The target is Rhodanese-like domain-containing protein.

Target sequence: MAQSISVQDFNKLPLDADSIVLDTRNTLDYTKNHLSHSLSIPAAILPRQLKNLDPKKLYYILSYTGRRSEALADQLTASGFRAVYIIGGMEALQSSVA

Starting antibody Fv, numbered sequentially along each chain: VH: QVQLQESGPGLVKPSETLSLTCTVSGFSISRYDLHWVRQAPGKGLEWLGVIYIDGDIDYNTPFTSRLTISVDTSKNQFSLKLSSVTAADTAVYYCARWSDKDDDHWGQGTLVTVSS VL: EIVLTQSPDFQSVTPKEKVTITCRASQSVRNRLHWYQQKPDQSPKLLIKHASELASGIPSRFSGSGSGTDFTLTINSLEAEDAATYYCQQSALPPDTFGQGTKLEIK

Computed backbone of the complex, before any changes:
Amino acid sequence: MAQSISVQDFNKLPLDADSIVLDTRNTLDYTKNHLSHSLSIPAAILPRQLKNLDPKKLYYILSYTGRRSEALADQLTASGFRAVYIIGGMEALQSSVA
Amino acid sequence: QVQLQESGPGLVKPSETLSLTCTVSGFSISRYDLHWVRQAPGKGLEWLGVIYIDGDIDYNTPFTSRLTISVDTSKNQFSLKLSSVTAADTAVYYCARWSDKDDDHWGQGTLVTVSS
Amino acid sequence: EIVLTQSPDFQSVTPKEKVTITCRASQSVRNRLHWYQQKPDQSPKLLIKHASELASGIPSRFSGSGSGTDFTLTINSLEAEDAATYYCQQSALPPDTFGQGTKLEIK
Repeated sequence: MAQSISVQDFNKLPLDADSIVLDTRNTLDYTKNHLSHSLSIPAAILPRQLKNLDPKKLYYILSYTGRRSEALADQLTASGFRAVYIIGGMEALQSSVA
Repeated sequence: QVQLQESGPGLVKPSETLSLTCTVSGFSISRYDLHWVRQAPGKGLEWLGVIYIDGDIDYNTPFTSRLTISVDTSKNQFSLKLSSVTAADTAVYYCARWSDKDDDHWGQGTLVTVSS
Repeated sequence: EIVLTQSPDFQSVTPKEKVTITCRASQSVRNRLHWYQQKPDQSPKLLIKHASELASGIPSRFSGSGSGTDFTLTINSLEAEDAATYYCQQSALPPDTFGQGTKLEIK
């Protein structure tokens, strides 16, 4: 079962080279805006892309509202990856910056 | 002003395909996860499936071989098709928009009876 | 699949009393447990989201608590209009299952 992080705690993190945000929203929304230090991998294709992920990195999983990111982070964790989901997704991150 | 409305035939014969459409207003269906739920007379609520914002779909396990959920963004509609129906599929069918941030919105429900 | 088991199935209650309904999940759903009220011939109405968050327009006599696998819906000082069937529902892992329901009747 994957760990979670609040938007407040995530915004305080000094992200390093050993971690990355997986933005699981669709590519169009990623293109419109996205977090720095993020990689676009839509949720529908992420399960097929697991073999291409570096298992040594820490992955922060981002979705629209947090629901899909929780389930995806659990899937990555079950597959041997280090994954943390961002509570409330992009919706919460956008509200916290307002 | 957010509204969801189920529509379709109220009577379906056994072995045929049940087909329902949910027409929405007050929001774009491309921006929300959208659900189908049913309730047999006198019974509890049964989740049927969801179409996510990105177009991916999850179905409840008993329905994976018979259920299709689809969306038509140009008409702001999403649909349910359930093949090979029996009397056990008689239920009130609801479409719904659920969100972590916004309020829940449900259609009023439509009764579908499966009978010869 | 996550099974949600409610208790009790039925309860007959005197107005003004405190009512407690429980929901147990077969595995952790964290806080992704929601409570619905349904009156006859009506659509379900959201009462509590994310275990404890009161939905818009819901009277403060309703409250929710719990996390993980054990959850409680509480109605402080029951009103006659609260006679309904109550469902818990989880959104942590598809299928987004509902509990079997708890029917409350007024004595």

All structures and binding outcomes here are a computer model's predictions, not measurements.

## Variant 1

Problem: What does heavy Y52→F + heavy D58→S, both in CDR-H2, do to the starting design?

Solution: The calculation is indifferent, so the start remains the baseline. The substitutions remove a ring hydroxyl and a negative charge, but neither design docks reliably enough for contacts to be compared.

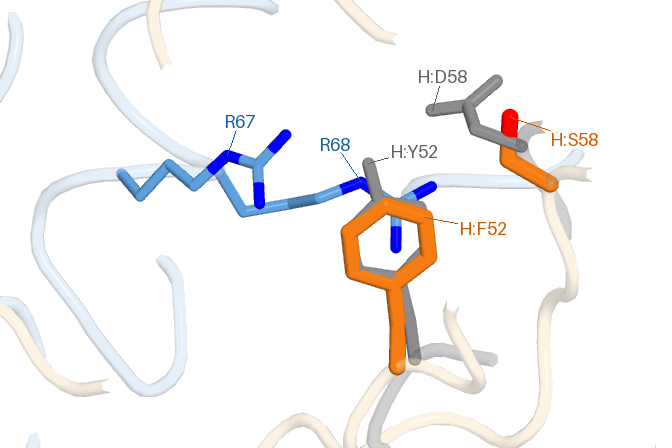
Heavy Y52→F + heavy D58→S near target R67 and R68, with old side chains in gray, new ones in orange and target residues in blue. These views use one predicted model apiece and draw its polar contacts as dashes; the text counts only contacts that most of the models share.

## Variant 2

Problem: Heavy D33→A + heavy V50→I removes an acid from CDR-H1 and enlarges a hydrophobic side chain in CDR-H2. How does it fare?

Solution: It is less likely to bind, by the model, and is set aside. With no dependable placement on the target before or after, contacts cannot explain the decline.

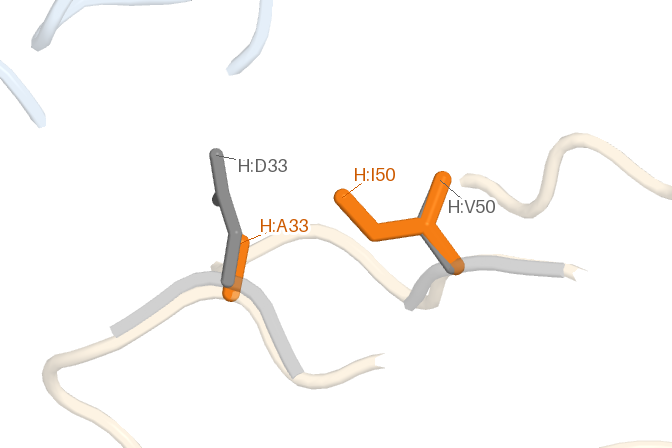
Heavy D33→A + heavy V50→I, with the old binder laid onto the new pose and no target residue close enough to draw.

## Variant 3

Problem: What follows when light S91→D puts a negative charge in CDR-L3?

Solution: The calculation disfavors it, and the baseline keeps its serine. The binding arrangement is still uncertain, so the cost cannot be traced to a contact.

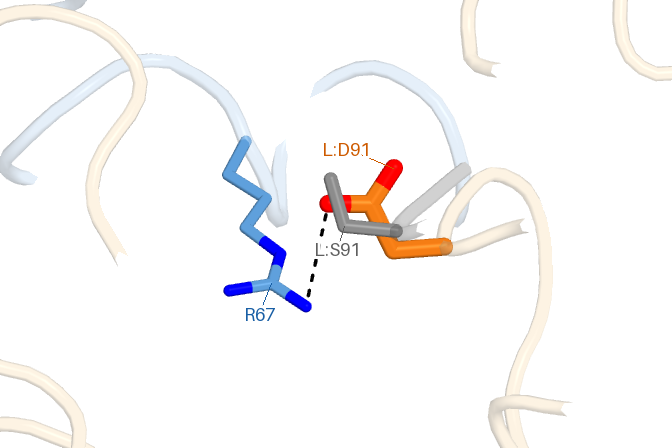
Light S91→D beside target R67.

## Variant 4

Problem: Heavy D54→L trades a CDR-H2 acid for a hydrophobic side chain of similar shape. Which is preferred?

Solution: Leucine is disfavored by the calculation, so aspartate stays. Neither complex is modelled with enough certainty to show why.

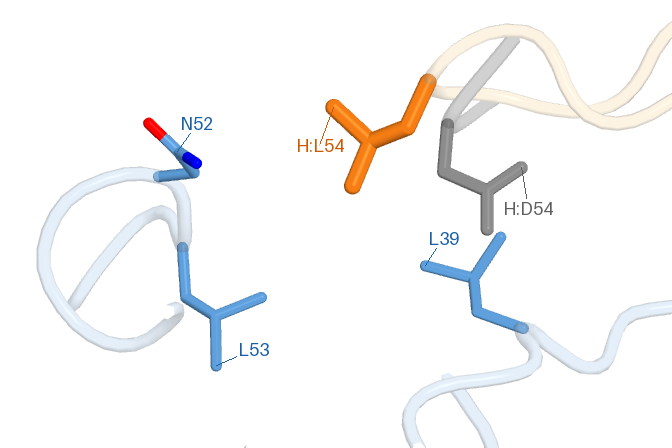
Heavy D54→L with target L39, N52 and L53, the old binder laid onto the new pose.

## Variant 5

Problem: Light A92→Y replaces a small CDR-L3 side chain with a large aromatic one. What is the effect?

Solution: The variant is far more likely to bind, by the model, and becomes the baseline. The antibody now takes a well-defined position, with light Y92 resting against target A71 and hydrogen bonding to target D74. Tyrosine seems to suit this helical patch because its ring can cover the small alanine while its hydroxyl reaches the nearby acid.

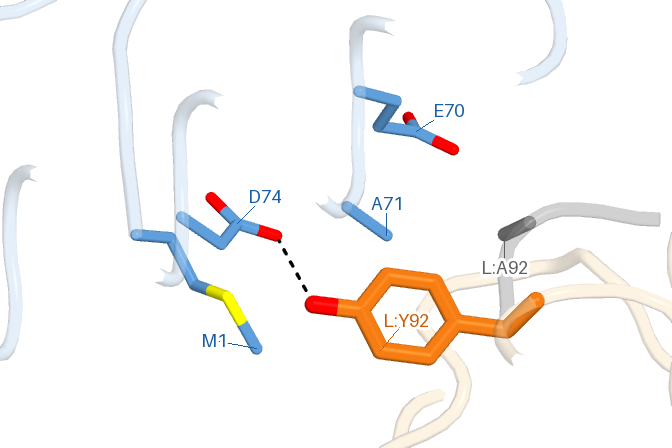
Light A92→Y among target M1, E70, A71 and D74.

## Variant 6

Problem: How does light R30→Y + light S91→E, in CDR-L1 and CDR-L3, compare with the baseline?

Solution: It is strongly disfavored by the calculation and is dropped. In the baseline, light R30 lies against target M1 and E70, hydrogen bonds to the backbone of target A2, and forms salt bridges with target E70 and D74. Light S91 only grazes target R67. The variant has no reliable placement. Losing the arginine's charge pairing is a plausible cause, though the added glutamate may contribute.

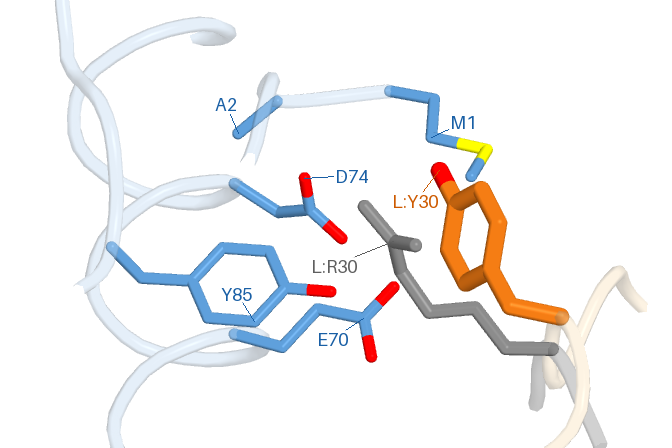
Light R30→Y with target M1, A2, E70, D74 and Y85.

## Variant 7

Problem: Heavy D54→E lengthens a CDR-H2 acid by one methylene group. What changes?

Solution: Binding becomes more likely, by the model, and heavy E54 joins the baseline. The aspartate touched target N26 and Y64, with a backbone hydrogen bond to N26. Glutamate instead lies against target R25, Y64 and R68 and makes a salt bridge with R68, probably thanks to its longer reach. Heavy D56 also gains contact with target A44, and heavy D100 with target R67.

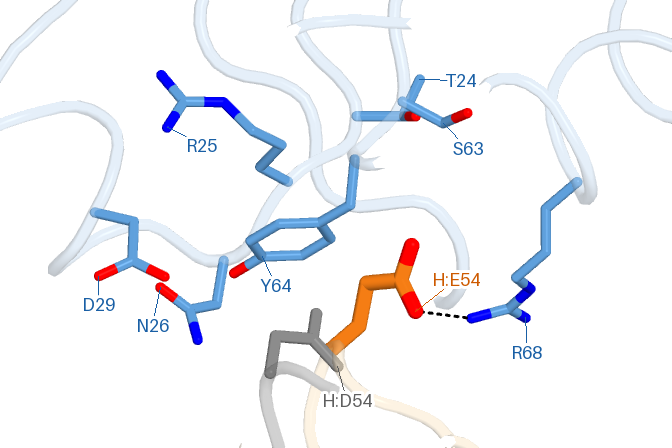
Heavy D54→E surrounded by target residues including R25, N26, Y64 and R68.

## Variant 8

Problem: What is predicted for heavy I53→M + light Y92→H, in CDR-H2 and CDR-L3?

Solution: The pair is disfavored by the calculation and is not kept. Methionine meets target Y64 as isoleucine did, and histidine retains the tyrosine's contacts with target A71 and D74 while adding target E70. Elsewhere, however, heavy E54 loses touch with target R25, and light R30 loses its salt bridge to target E70. The cost may lie in these disturbed neighbors, but it cannot be assigned to either substitution.

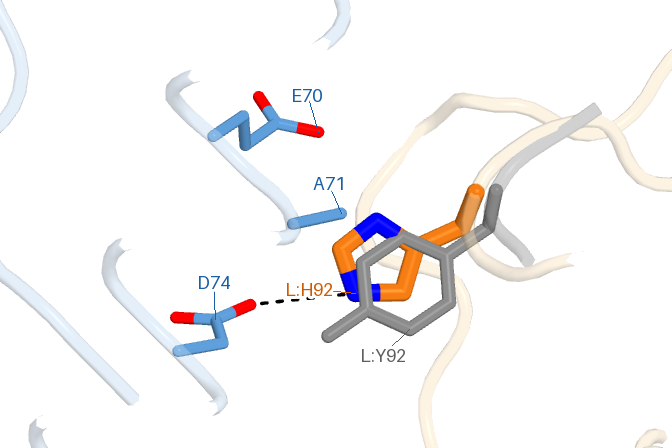
Light Y92→H beside target E70, A71 and D74.

## Variant 9

Problem: Light R32→E reverses a charge in CDR-L1. How does the model respond?

Solution: It finds the variant far less likely to bind, and the baseline stands. Light R32 forms a salt bridge with target E70, whereas with glutamate the antibody has no settled position. The likely reason is that attraction has turned into repulsion at an acidic patch.

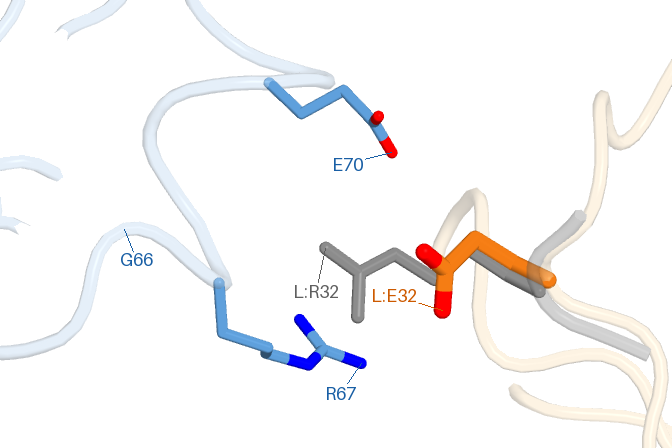
Light R32→E with target G66, R67 and E70, the variant laid onto the earlier design's pose.

## Variant 10

Problem: Heavy E54→M + light R30→K neutralizes a CDR-H2 position and exchanges one base for another in CDR-L1. What results?

Solution: The calculation heavily disfavors the variant, which is discarded. No dependable complex remains. Methionine cannot reproduce the salt bridge from heavy E54 to target R68. Lysine stays positive but lacks arginine's broad guanidinium group, which may be needed to engage target A2, E70 and D74 together. Either change could be responsible.

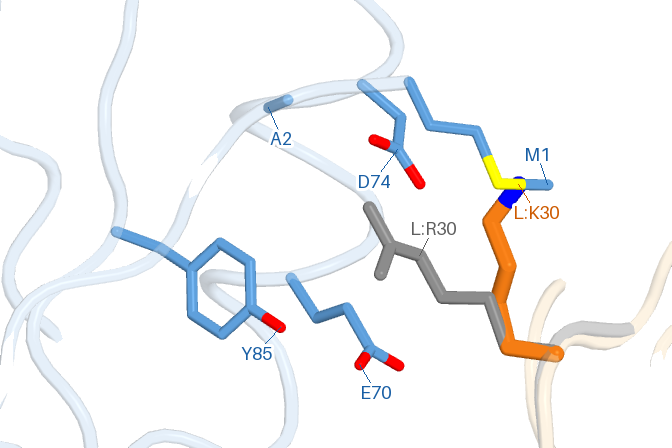
Light R30→K with target M1, A2, E70, D74 and Y85, the variant laid onto the earlier design's pose.

## Variant 11

Problem: Heavy Y52→F + light S91→I makes both CDR-H2 and CDR-L3 less polar. Which way does the prediction go?

Solution: The variant is favored by the calculation, and both substitutions enter the baseline. Heavy F52 leans on target R68 as tyrosine did. Light I91 sits against target R67, which serine only brushed, and light R32 gains closer contact with target E70. Isoleucine may suit the hydrocarbon stem of the target arginine, although this pair does not isolate its contribution.

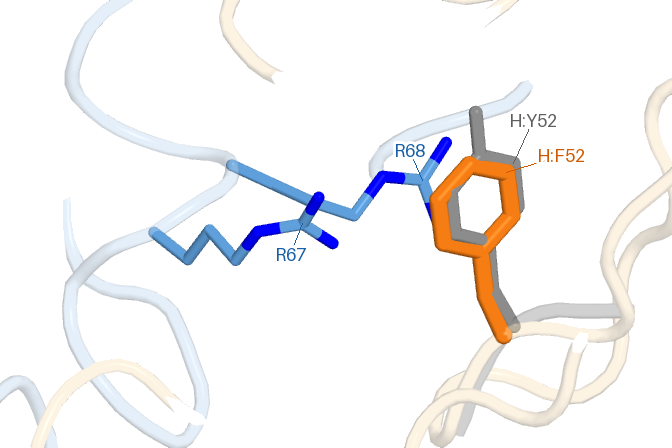
Heavy Y52→F next to target R67 and R68.

## Variant 12

Problem: What happens when heavy F52→Y + light D96→F restores the CDR-H2 hydroxyl and replaces a CDR-L3 acid with a ring?

Solution: The variant is about as likely to bind, by the model, so the baseline is unchanged. Either ring at heavy 52 contacts target R68. Light D96 had a salt bridge with target R67, which phenylalanine merely skims. That bridge appears dispensable here, unless the tyrosine offsets its loss.

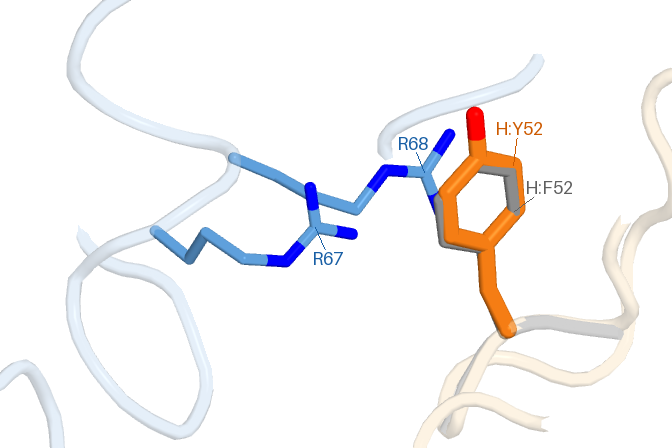
Heavy F52→Y next to target R67 and R68.

## Variant 13

Problem: Light R30→Q + light Y92→V puts smaller side chains in CDR-L1 and CDR-L3. How does it rank?

Solution: It is far less likely to bind, by the model, and is not adopted. The antibody shifts on the target. Light Q30 meets target I87 and light V92 grazes target R67, replacing the old contacts with target M1, A2, E70, A71 and D74. The heavy chain gains contacts, including hydrogen bonds to target T65 and E91, but its losses include the salt bridge from heavy E54 to target R68. One or both of the replaced residues probably help fix the orientation.

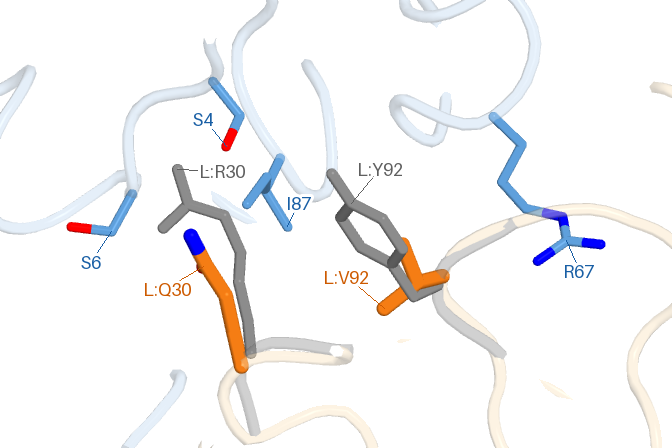
Light R30→Q + light Y92→V with target S4, S6, R67 and I87, the old binder laid onto the new pose.

## Variant 14

Problem: Heavy F52→W + light D96→F enlarges the CDR-H2 ring and swaps the CDR-L3 acid for phenylalanine. What is the outcome?

Solution: The calculation favors this variant, making it the baseline. Heavy W52 keeps the ring contact with target R68. Light F96 gives up the aspartate's salt bridge and hardly reaches target R67. Heavy D33 also loses its bridge to that arginine, while heavy D100 goes from simple contact to a salt bridge with it. Variant 12 differs only in having tyrosine at heavy 52, which points to tryptophan, perhaps because its broader face covers target R68 better.

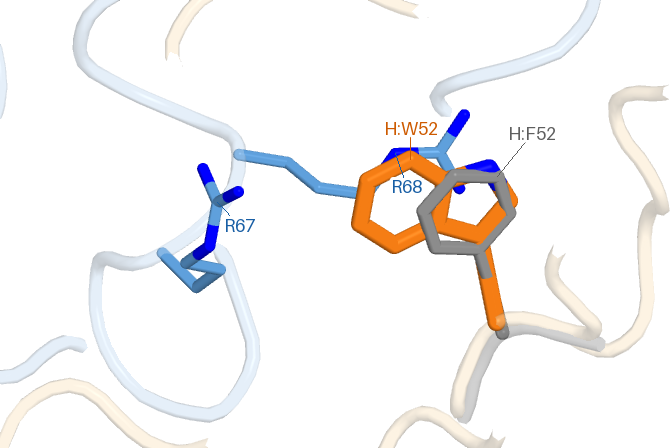
Heavy F52→W next to target R67 and R68.

## Variant 15

Problem: How does the design respond to heavy I53→A + light F96→Y, which trims a CDR-H2 side chain and adds a hydroxyl in CDR-L3?

Solution: Binding is much less likely, by the model, and neither substitution is kept. Heavy I53 rested on target Y64 and light F96 brushed target R67, but their replacements make no lasting contact. Also lost are the close fit of heavy E54 against target R68, that of heavy D56 against target A44, and the backbone hydrogen bond between light I91 and target R67. Heavy E54 gains a backbone hydrogen bond to target N26. Removing the isoleucine's support may loosen the loop, but the tyrosine could share the blame.

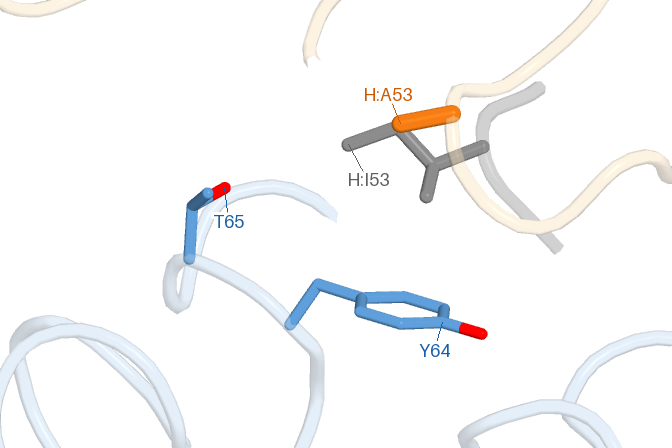
Heavy I53→A beside target Y64 and T65.

## Variant 16

Problem: What is expected of heavy E54→K, which keeps a long side chain in CDR-H2 but makes it positive?

Solution: It is sharply disfavored by the calculation, so glutamate stays. Heavy E54 lies along target Y64 and pairs with the charge of target R68, while the lysine variant cannot be placed reliably. Repulsion from that arginine is a reasonable explanation.

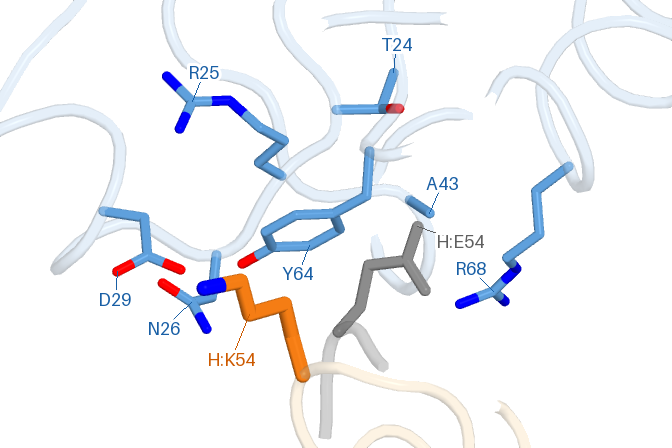
Heavy E54→K with target residues including R25, N26, Y64 and R68, the variant laid onto the earlier design's pose.

## Variant 17

Problem: Light R30→W offers the target a broad aromatic surface in CDR-L1. How does it compare with arginine?

Solution: By the model, tryptophan makes binding far less likely, and the baseline keeps light R30. The defined complex is lost, and with it the contacts to target M1, A2, E70 and D74. This substitution isolates the position and suggests that bulk cannot replace arginine's charge and hydrogen bonding.

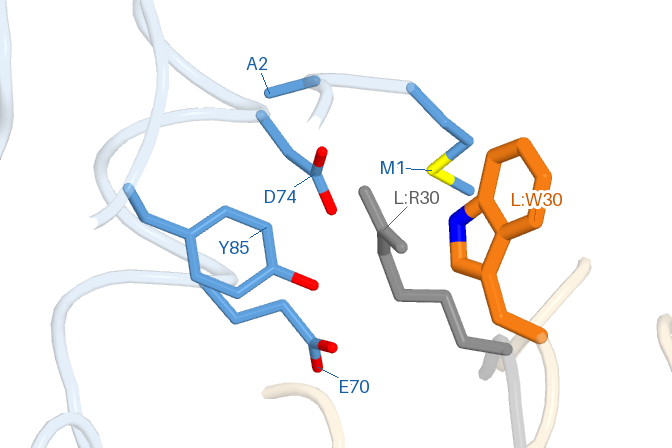
Light R30→W with target M1, A2, E70, D74 and Y85, the variant laid onto the earlier design's pose.

## Variant 18

Problem: Heavy E54→D + light F96→Y makes conservative changes in CDR-H2 and CDR-L3. What do they do together?

Solution: The calculation strongly disfavors them, leaving the baseline in place. Heavy D54 touches target N26 and Y64 but has no salt bridge to target R68, and heavy D56 leaves target A44. Light Y96 loses the phenylalanine's faint contact with target R67. The result fits the reach argument from variant 7, though light Y96 also appears in the disfavored variant 15 and may add to the cost.

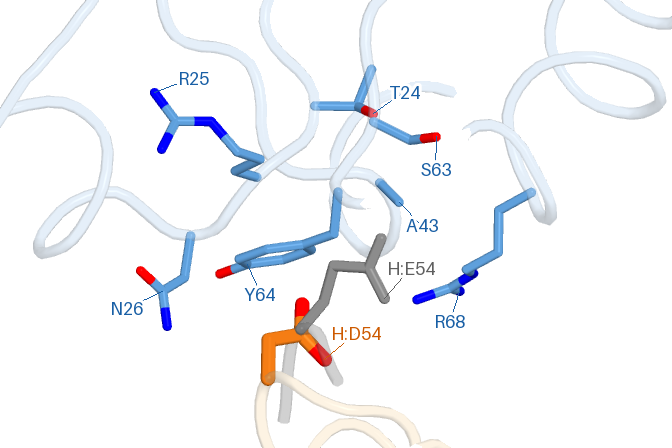
Heavy E54→D among target residues including R25, N26, Y64 and R68.

## The best design

Variant 14 ranks best overall and is far more likely to bind than the start, by the model. Relative to the start, it carries heavy Y52→W + heavy D54→E + light S91→I + light A92→Y + light D96→F, and its interface is predicted with confidence.

Final sequence: VH: QVQLQESGPGLVKPSETLSLTCTVSGFSISRYDLHWVRQAPGKGLEWLGVIWIEGDIDYNTPFTSRLTISVDTSKNQFSLKLSSVTAADTAVYYCARWSDKDDDHWGQGTLVTVSS VL: EIVLTQSPDFQSVTPKEKVTITCRASQSVRNRLHWYQQKPDQSPKLLIKHASELASGIPSRFSGSGSGTDFTLTINSLEAEDAATYYCQQIYLPPFTFGQGTKLEIK

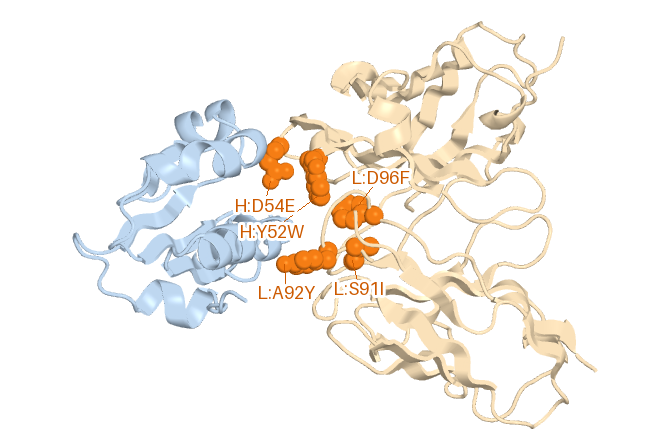
The whole final complex, with the target in pale blue, the binder in pale orange and side chains that differ from the start as orange spheres.

## What the target wants

Opposite the acidic helical patch at target E70 and D74, the predictions favor arginines at light 30 and 32. They also favor tyrosine at light 92, which covers target A71 and hydrogen bonds to target D74.

Around target Y64 and R68, they favor acids combined with nonpolar surface. Heavy E54 and D56 pair with the charge of target R68, the large ring of heavy W52 lies against it, and heavy I53 rests on target Y64. Target R67 takes a salt bridge from heavy D100 and a backbone hydrogen bond from light I91, while heavy K101 pairs with target E91. The case for heavy D56, D100 and K101 rests on modelled contacts alone, and light I91 and F96 appear only alongside other substitutions.

The clearest things to avoid are charge reversal at light 32 or heavy 54 and tryptophan at light 30. Aspartate at heavy 54 appears too short. With less certainty, because they come from paired substitutions, the predictions also argue against other replacements of light R30 or Y92, alanine at heavy 53 and tyrosine at light 96.